# Replacements in a minibinder against an actinomycete N-acetyltransferase

Target sequence: MTNASDSSSGGFEYRGGSGNPDGVGSLTRHQAVLIDEVIADGHAPTLSFFVRNDDKTRIYEAIAGDTVIAGLTYNFASDNRLVLVATAVFPAYRKQGIASELIRRVLNEVRTQGKTVSIMCPIVWAFIERNPEYADLVDPKHPGMPRGAHRS

Starting minibinder, 79 residues: NKAYLLKQYAGIFRIYAKRAPSEKAEKKIRKEFVKKIDKFLKEYMPKLSKETREKFIEKLKNAKDFDEFIKIIEEIAKQ

Structure prediction before any mutation:
Amino acid sequence: MTNASDSSSGGFEYRGGSGNPDGVGSLTRHQAVLIDEVIADGHAPTLSFFVRNDDKTRIYEAIAGDTVIAGLTYNFASDNRLVLVATAVFPAYRKQGIASELIRRVLNEVRTQGKTVSIMCPIVWAFIERNPEYADLVDPKHPGMPRGAHRS
Amino acid sequence: NKAYLLKQYAGIFRIYAKRAPSEKAEKKIRKEFVKKIDKFLKEYMPKLSKETREKFIEKLKNAKDFDEFIKIIEEIAKQ
């Protein structure tokens, strides 16, 4: 269950600055935090988890014990190409390398399946910039979101 | 650019909604996401009439499942 209010300290939403409106800024600030974590990440995650692909809901879930702690949503573009849409890490589990490791495991699975990706998620682009050995998975005809757009 | 943000927003909602422990919790989460979408539309899609925006918001509140929710988001993104 997420925190329910705009002023909440937890959850996927960021509070706006004091006195400022916080529409899409809340979302982009959430993503910026995860981008910064992925760019700075040099270590294995501090919390053990496994990854489950729920293709009914099209989410790769990170699960620690019996708790979902993060997810990466996708859509099918074709039999051989996934569109990676969004990444979220629940607030209690941020700053622990979970986004990077989730993304790594998803991209490793995509490679094992002989598939390619289109990237809509800016956090995945940040991961690939830090880990360029995964760049060959990106479909050059359909890369998705323009490279670099996630850094603005 | 607004199309990418709306789709990312829907993707994040899917993650939170799936984790919800009950239908009541899912509906609460949906209500919060729809409020943020409404704010986004007012700010970044001002050419939408109030009537059109409110129709989309009502569709999102009443979407039967996530696939319908996403189809509505994609329709909004084409505006």

The site on this N-acetyltransferase includes strand residues such as Ile59, Glu61, Thr73 and Ala88, with Val24, Gln31, Phe90 and Met120 in surrounding helices and loops. The binder meets it mainly through helix 1, with further contacts from helix 2.

All structures and binding effects described here are inferred by computation, not observed experimentally. Each design carries replacements in the binder and is compared with the parent sequence, the best design up to that point.

## K18R and E32K

With K18R in helix 1 and E32K in helix 2, predicted binding is about unchanged, and the parent sequence stays. Binder Lys18 forms salt bridges with target Asp54 and Glu61. In a shifted pose, arginine keeps only the Glu61 bridge and remains near the like-charged target Arg52. Binder Glu32 only grazes target Glu13, and lysine there finds no stable partner.

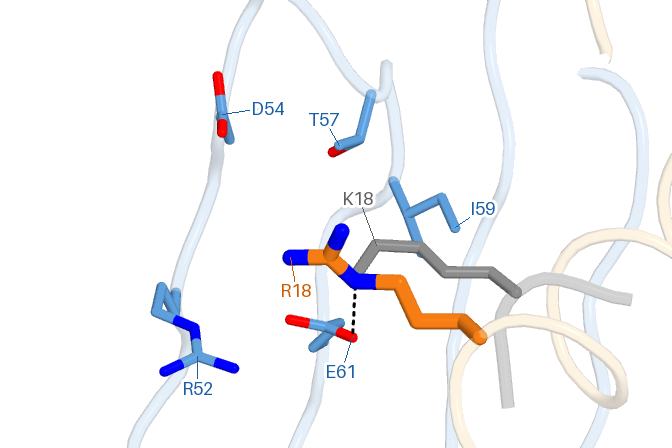
K18R with target Arg52, Asp54 and Glu61, showing the old side chain in gray, the new one in orange and target residues in blue. The close-ups each come from a single predicted structure, whose polar contacts are dashed; some don't hold up in repeat predictions, and the text doesn't count them.

## I15V and E43Y

The design combining I15V in helix 1 with E43Y in helix 2 comes out level in the prediction and is not adopted. The shorter valine still rests on target Gly71, Ala88 and Phe90 but no longer reaches Ile59 or Thr73. New packing of binder Leu5 on target Leu27, and of binder Ile12 on target Ala88, may compensate. Neither residue at position 43 holds a contact.

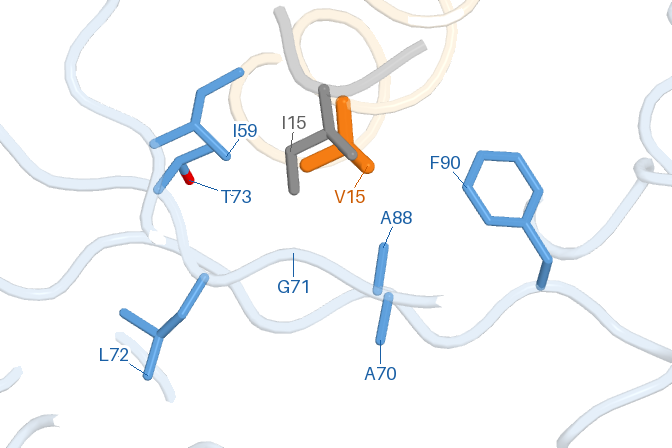
I15V with target Ile59, Gly71, Thr73, Ala88 and Phe90.

## Q8F and F33L

Q8F in helix 1 and F33L in helix 2 are together predicted to destabilize the complex severely. Binder Gln8 hydrogen-bonds to target Gln31 and the Met120 backbone, which a phenylalanine side chain cannot do. Binder Phe33 has no regular target partner, although changing it could disturb the binder's fold. The variant cannot be placed reliably on the target, so the cause remains uncertain.

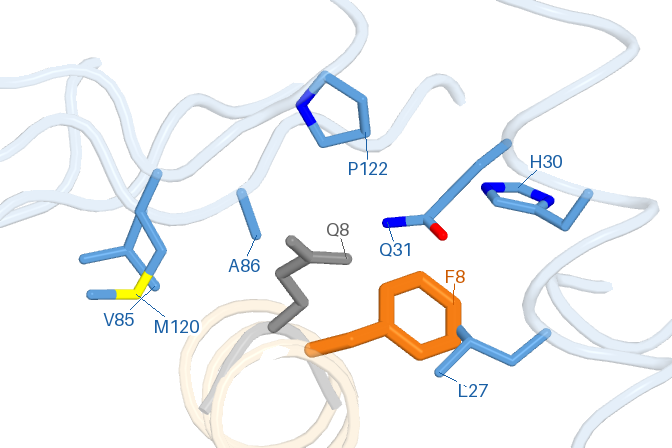
Q8F, laid onto the earlier design's pose, with target Gln31, Met120 and Pro122.

## F33I and K39H

A design with F33I and K39H, both in helix 2, is expected to be a weaker binder. Binder Lys39 lies along target Pro21, Asp22 and Gly23, and the shorter histidine loses this contact. Isoleucine at position 33 newly meets target Phe12. The lost packing may outweigh that gain, but the replacements are not tested separately.

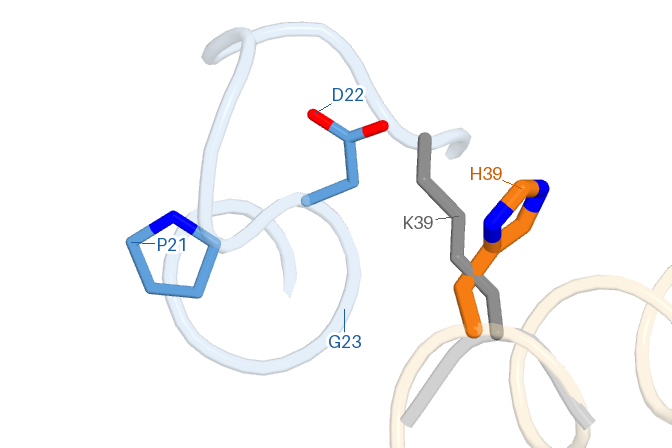
K39H with target Pro21, Asp22 and Gly23.

## Y9Q and F40L

With Y9Q in helix 1 and F40L in helix 2, the design comes out ahead in the prediction and becomes the parent sequence. Binder Tyr9 packs against target Leu27, whereas glutamine only brushes Thr28 and Gln31. Leucine at position 40 gives up the phenylalanine's contact with target Val24.

These local losses do not explain the gain. The pose shifts, however, bringing binder Gln8 against target Pro122 and separating binder Lys18 from target Arg52. Removing the aromatic rings may let helix 1 settle more favorably.

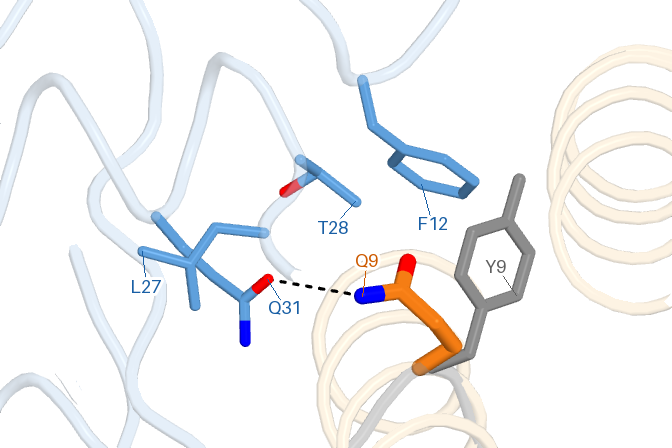
Y9Q with target Leu27, Thr28 and Gln31.

## F13E and Y16S

The helix 1 pair F13E and Y16S is expected to give a much weaker binder. In the parent sequence, binder Tyr16 packs against target Phe12, Ala88 and Phe90 and hydrogen-bonds to Arg94. Serine keeps only Phe12, and the binder moves. Position 13 has no lasting target contact in either form, but a charge in place of phenylalanine could disrupt the binder's own packing.

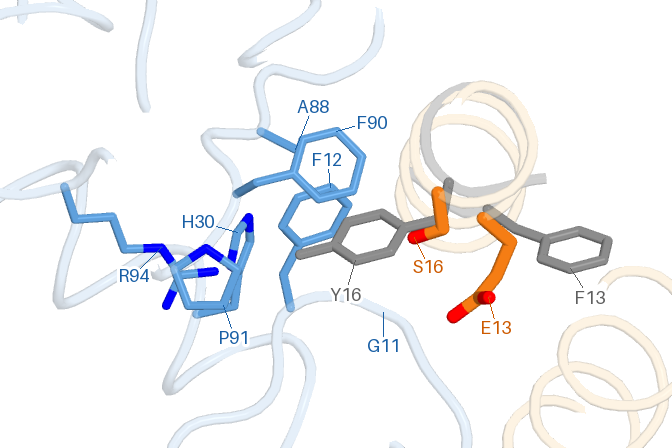
Y16S and F13E with target Phe12, Ala88, Phe90 and Arg94.

## Q8E and I12N

Introducing Q8E and I12N into helix 1 puts the design far behind in the prediction. Glutamate at position 8 still hydrogen-bonds to target Gln31 but loses the Met120 backbone bond and the Pro122 packing, possibly because it lacks glutamine's hydrogen-bond donor. Asparagine at position 12, like isoleucine, sits loosely beside target Ala86 to Ala88, where a polar amide may be poorly satisfied.

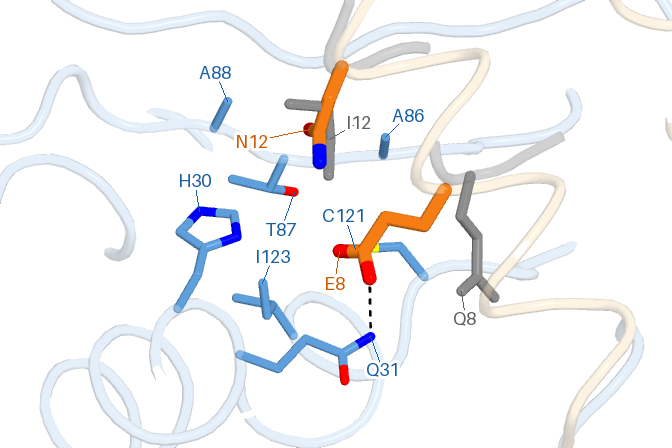
Q8E and I12N with target Gln31, Ala86, Thr87 and Ala88.

## Y16M and R19G

Y16M and R19G, both in helix 1, are predicted to destabilize the complex greatly. Methionine keeps the tyrosine's packing on target Phe90 but loses Phe12, Ala88 and the hydrogen bond to Arg94. Binder Arg19 hydrogen-bonds to the target Val68 backbone and lies against Val68 and Phe90. Glycine hardly reaches either and may also loosen the helix. The pose changes as well.

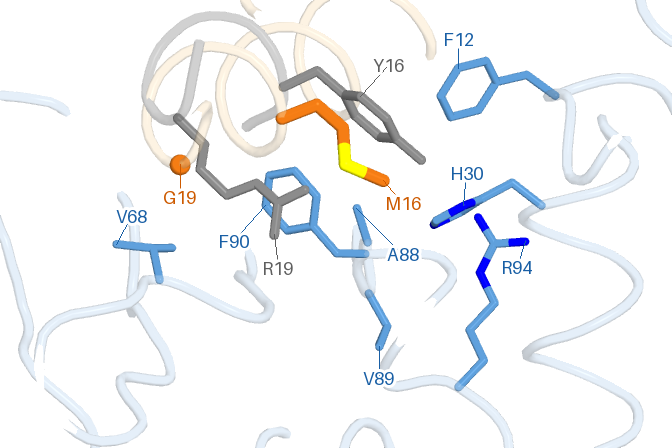
Y16M and R19G with target Val68, Phe90 and Arg94.

## R19M and K36M

A much weaker binder is expected from R19M in helix 1 with K36M in helix 2. Methionine at position 19 preserves packing on target Val68 and Phe90 but loses the backbone hydrogen bond, suggesting that arginine's polar tip matters. Position 36 merely trades a glancing contact with target Glu13 for one with Val24. The binder also shifts, its Tyr4 leaving target Pro146 and its Lys7 leaving target Met120.

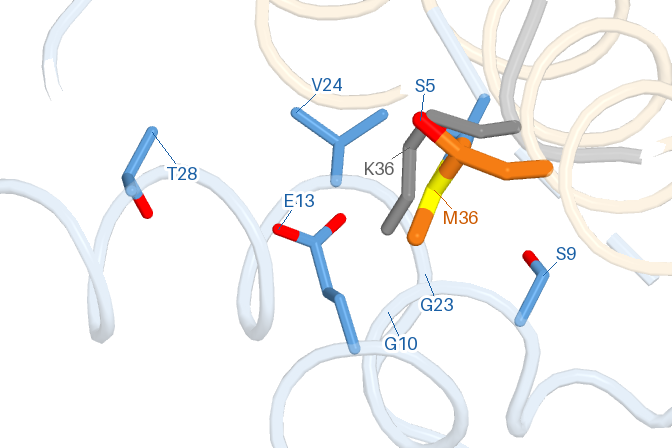
K36M with target Glu13, Gly23 and Val24.

## R14K and K18V

The design carrying R14K and K18V in helix 1 comes out behind in the prediction. Lysine at position 14 reproduces arginine's hydrogen bond to the target Thr57 backbone and its packing on Thr57, Ile59 and Thr73. Valine at position 18 meets target Val68 but forfeits the salt bridges to Asp54 and Glu61 and the hydrogen bond to Thr57. Leaving this acidic patch unpaired is the likelier cause.

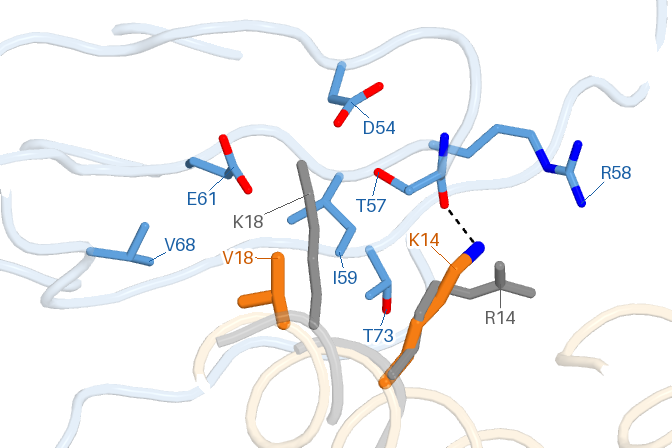
R14K and K18V with target Asp54, Thr57, Ile59, Glu61 and Val68.

## K7L and E32K

K7L in helix 1 and E32K in helix 2 are together predicted to stabilize the complex, and both enter the parent sequence. Binder Lys7 packs against target Met120, while leucine only skims Val85 and Met120. Position 32 has no persistent contact before or after, and binder Tyr4 loses target Met120.

The contacts offer no clear explanation. Leucine may suit its nonpolar neighbors better, but the earlier level result with E32K involved another parent sequence and K18R, so it does not isolate either replacement.

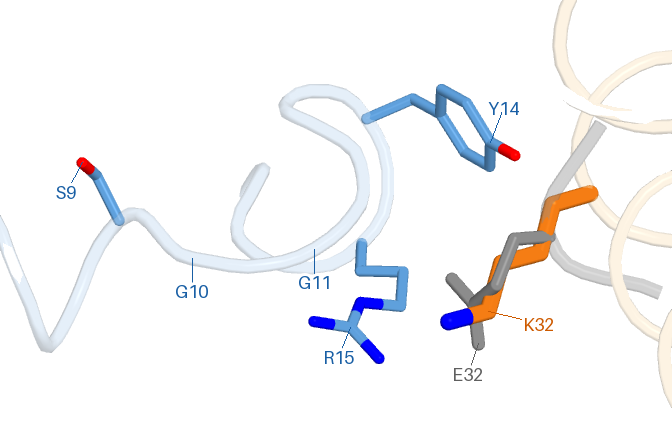
E32K with target Ser9, Gly10, Gly11, Tyr14 and Arg15.

## Y16M and K18R

Combining Y16M and K18R in helix 1 is expected to produce a weaker binder. Methionine retains target Phe90 without the Arg94 hydrogen bond. Arginine keeps the salt bridge to target Glu61, loses Asp54 and Thr57, and comes close to the positive Arg52. The pose shifts and binder Ile15 leaves target Phe90, so several modest losses may be adding up.

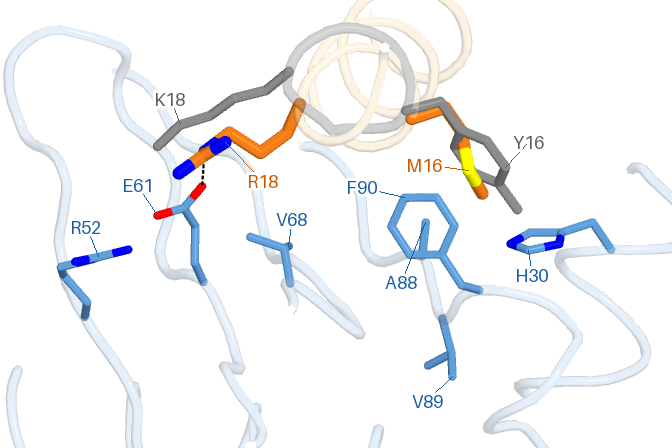
K18R and Y16M, with the old binder laid onto the new pose, beside target Arg52, Glu61 and Phe90.

## Y4W and E43V

With Y4W in helix 1 and E43V in helix 2, the design falls behind in the prediction. Binder Tyr4 rests on target Met145 and Pro146. Tryptophan leaves Pro146 and spreads over Met120, Pro122, Met145, Ala149 and His150. Valine at position 43 loses the glutamate's packing on target Val24. The broader aromatic contact either fits poorly or fails to offset that loss.

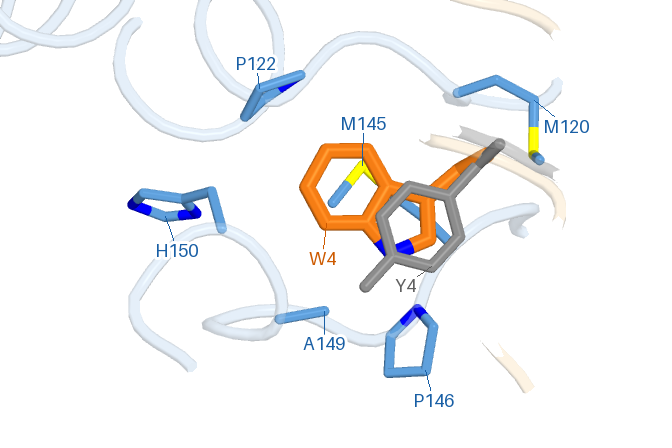
Y4W with target Met120, Pro122, Met145, Pro146, Ala149 and His150.

## Y16M and K36G

Y16M in helix 1, paired with K36G in helix 2, is predicted to destabilize the complex. Methionine contacts target Ser8 and Phe90 but again lacks the Arg94 bond. Binder Lys36 packs against target Tyr14, which glycine scarcely touches, and glycine may also weaken helix 2. Binder Gln9 gains a hydrogen bond to target Tyr14, apparently too little to compensate.

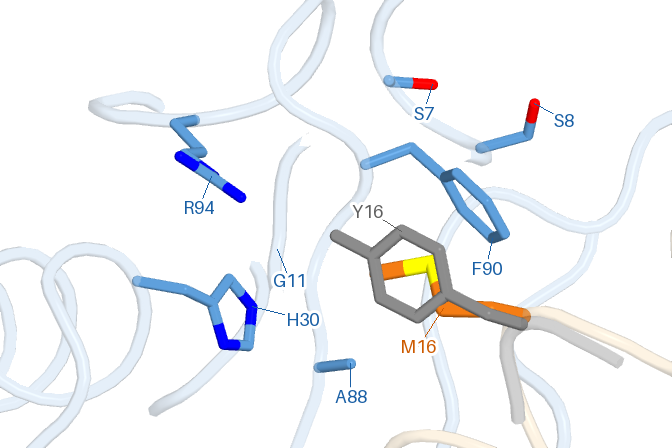
Y16M with target Ser8, Phe90 and Arg94.

## G11N and I15N

The helix 1 replacements G11N and I15N are expected to make a far weaker binder. Binder Gly11 lightly touches target Thr73, Val85 and Ala86, while binder Ile15 packs against target Ile59, Gly71, Ala88 and Phe90. Asparagine could crowd the first position and bury a polar group at the second. No dependable pose emerges, so both explanations are tentative.

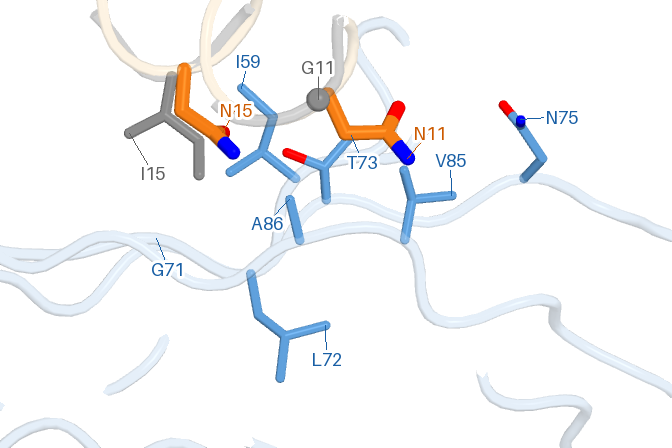
I15N and G11N, laid onto the earlier design's pose, with target Ile59, Gly71, Thr73, Val85 and Ala86.

## I12T and Y16M

I12T and Y16M in helix 1 leave predicted stability about the same, and the parent sequence is retained. Threonine gives up isoleucine's packing on target Gln31 and only brushes Ala86 and Ala88. Methionine keeps target Phe90 and loses Arg94. As the pose shifts, binder Ile15 trades target Phe90 for Thr87. The tyrosine's hydrogen bond thus appears dispensable in this combination.

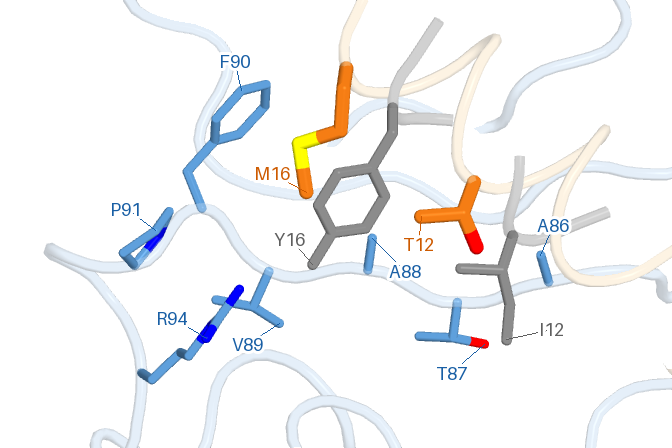
Y16M and I12T with target Ala86, Ala88, Phe90 and Arg94.

## I12T and K18R

The design with I12T and K18R in helix 1 comes out about even in the prediction and is not carried forward. Threonine again leaves target Gln31. Arginine keeps target Ile59 and the Glu61 salt bridge, loses Asp54 and Thr57, and approaches Arg52. In the shifted pose, binder Ile15 again gains target Thr87, which may offset these losses.

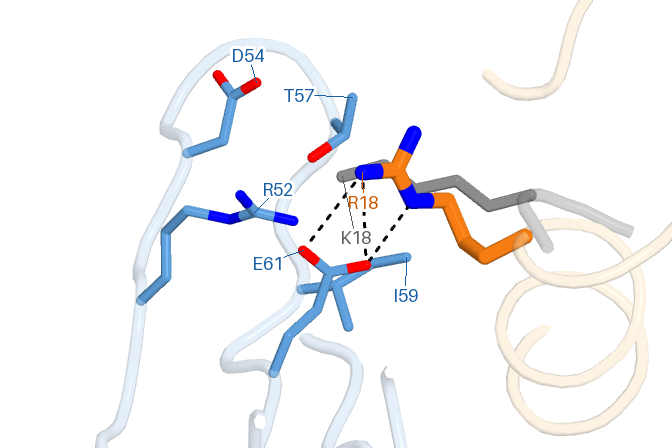
K18R with target Arg52, Asp54, Thr57, Ile59 and Glu61.

## The best design

The best design carries K7L, Y9Q, E32K and F40L. It is expected to be a much stronger binder than the starting sequence, and its interface is modelled with confidence.

Final sequence: NKAYLLLQQAGIFRIYAKRAPSEKAEKKIRKKFVKKIDKLLKEYMPKLSKETREKFIEKLKNAKDFDEFIKIIEEIAKQ

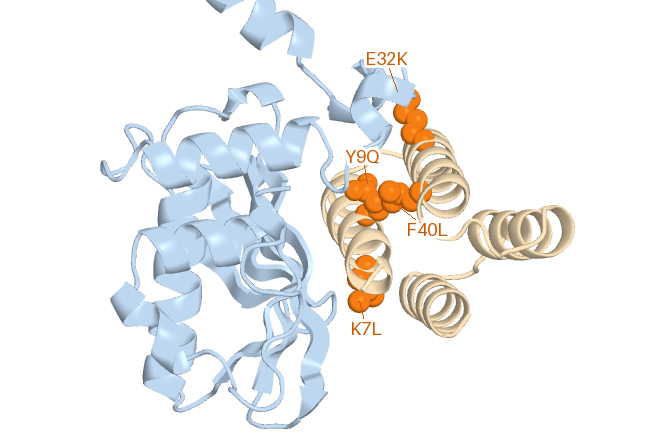
The whole final complex, with the target in pale blue, the binder in pale orange and side chains that differ from the start as orange spheres.

## What the predictions favor

Helix 1 carries the interface, although the paired replacements make each positional preference an inference. The predictions favor a branched hydrophobic residue at binder position 15, over target Gly71, Ala88 and Phe90, with glycine retained at position 11. Position 12 accepts isoleucine or threonine. Position 16 suits a large side chain against target Phe90, with tyrosine more dependable than methionine.

Around this core, the favored polar residues are binder Gln8 for target Gln31 and the Met120 backbone, binder Arg14 for the target Thr57 backbone, and binder Arg19 for the target Val68 backbone. Position 18 suits a positive charge, preferably lysine, which reaches both target Asp54 and Glu61. At the margins, the best design keeps its Tyr4 on target Met145 and Pro146, Lys36 on target Tyr14, Glu43 and Tyr44 at target Val24, and Asp67 paired with target Arg58.

The predictions argue against combinations that replace binder Gln8 or Arg19, put asparagine at positions 11, 12 or 15, shrink position 16 to serine, remove the charge at position 18, or introduce helical glycines. More contact is not always favored: both predicted gains come from changing peripheral positions, 9 with 40 and 7 with 32, while keeping the central side chains.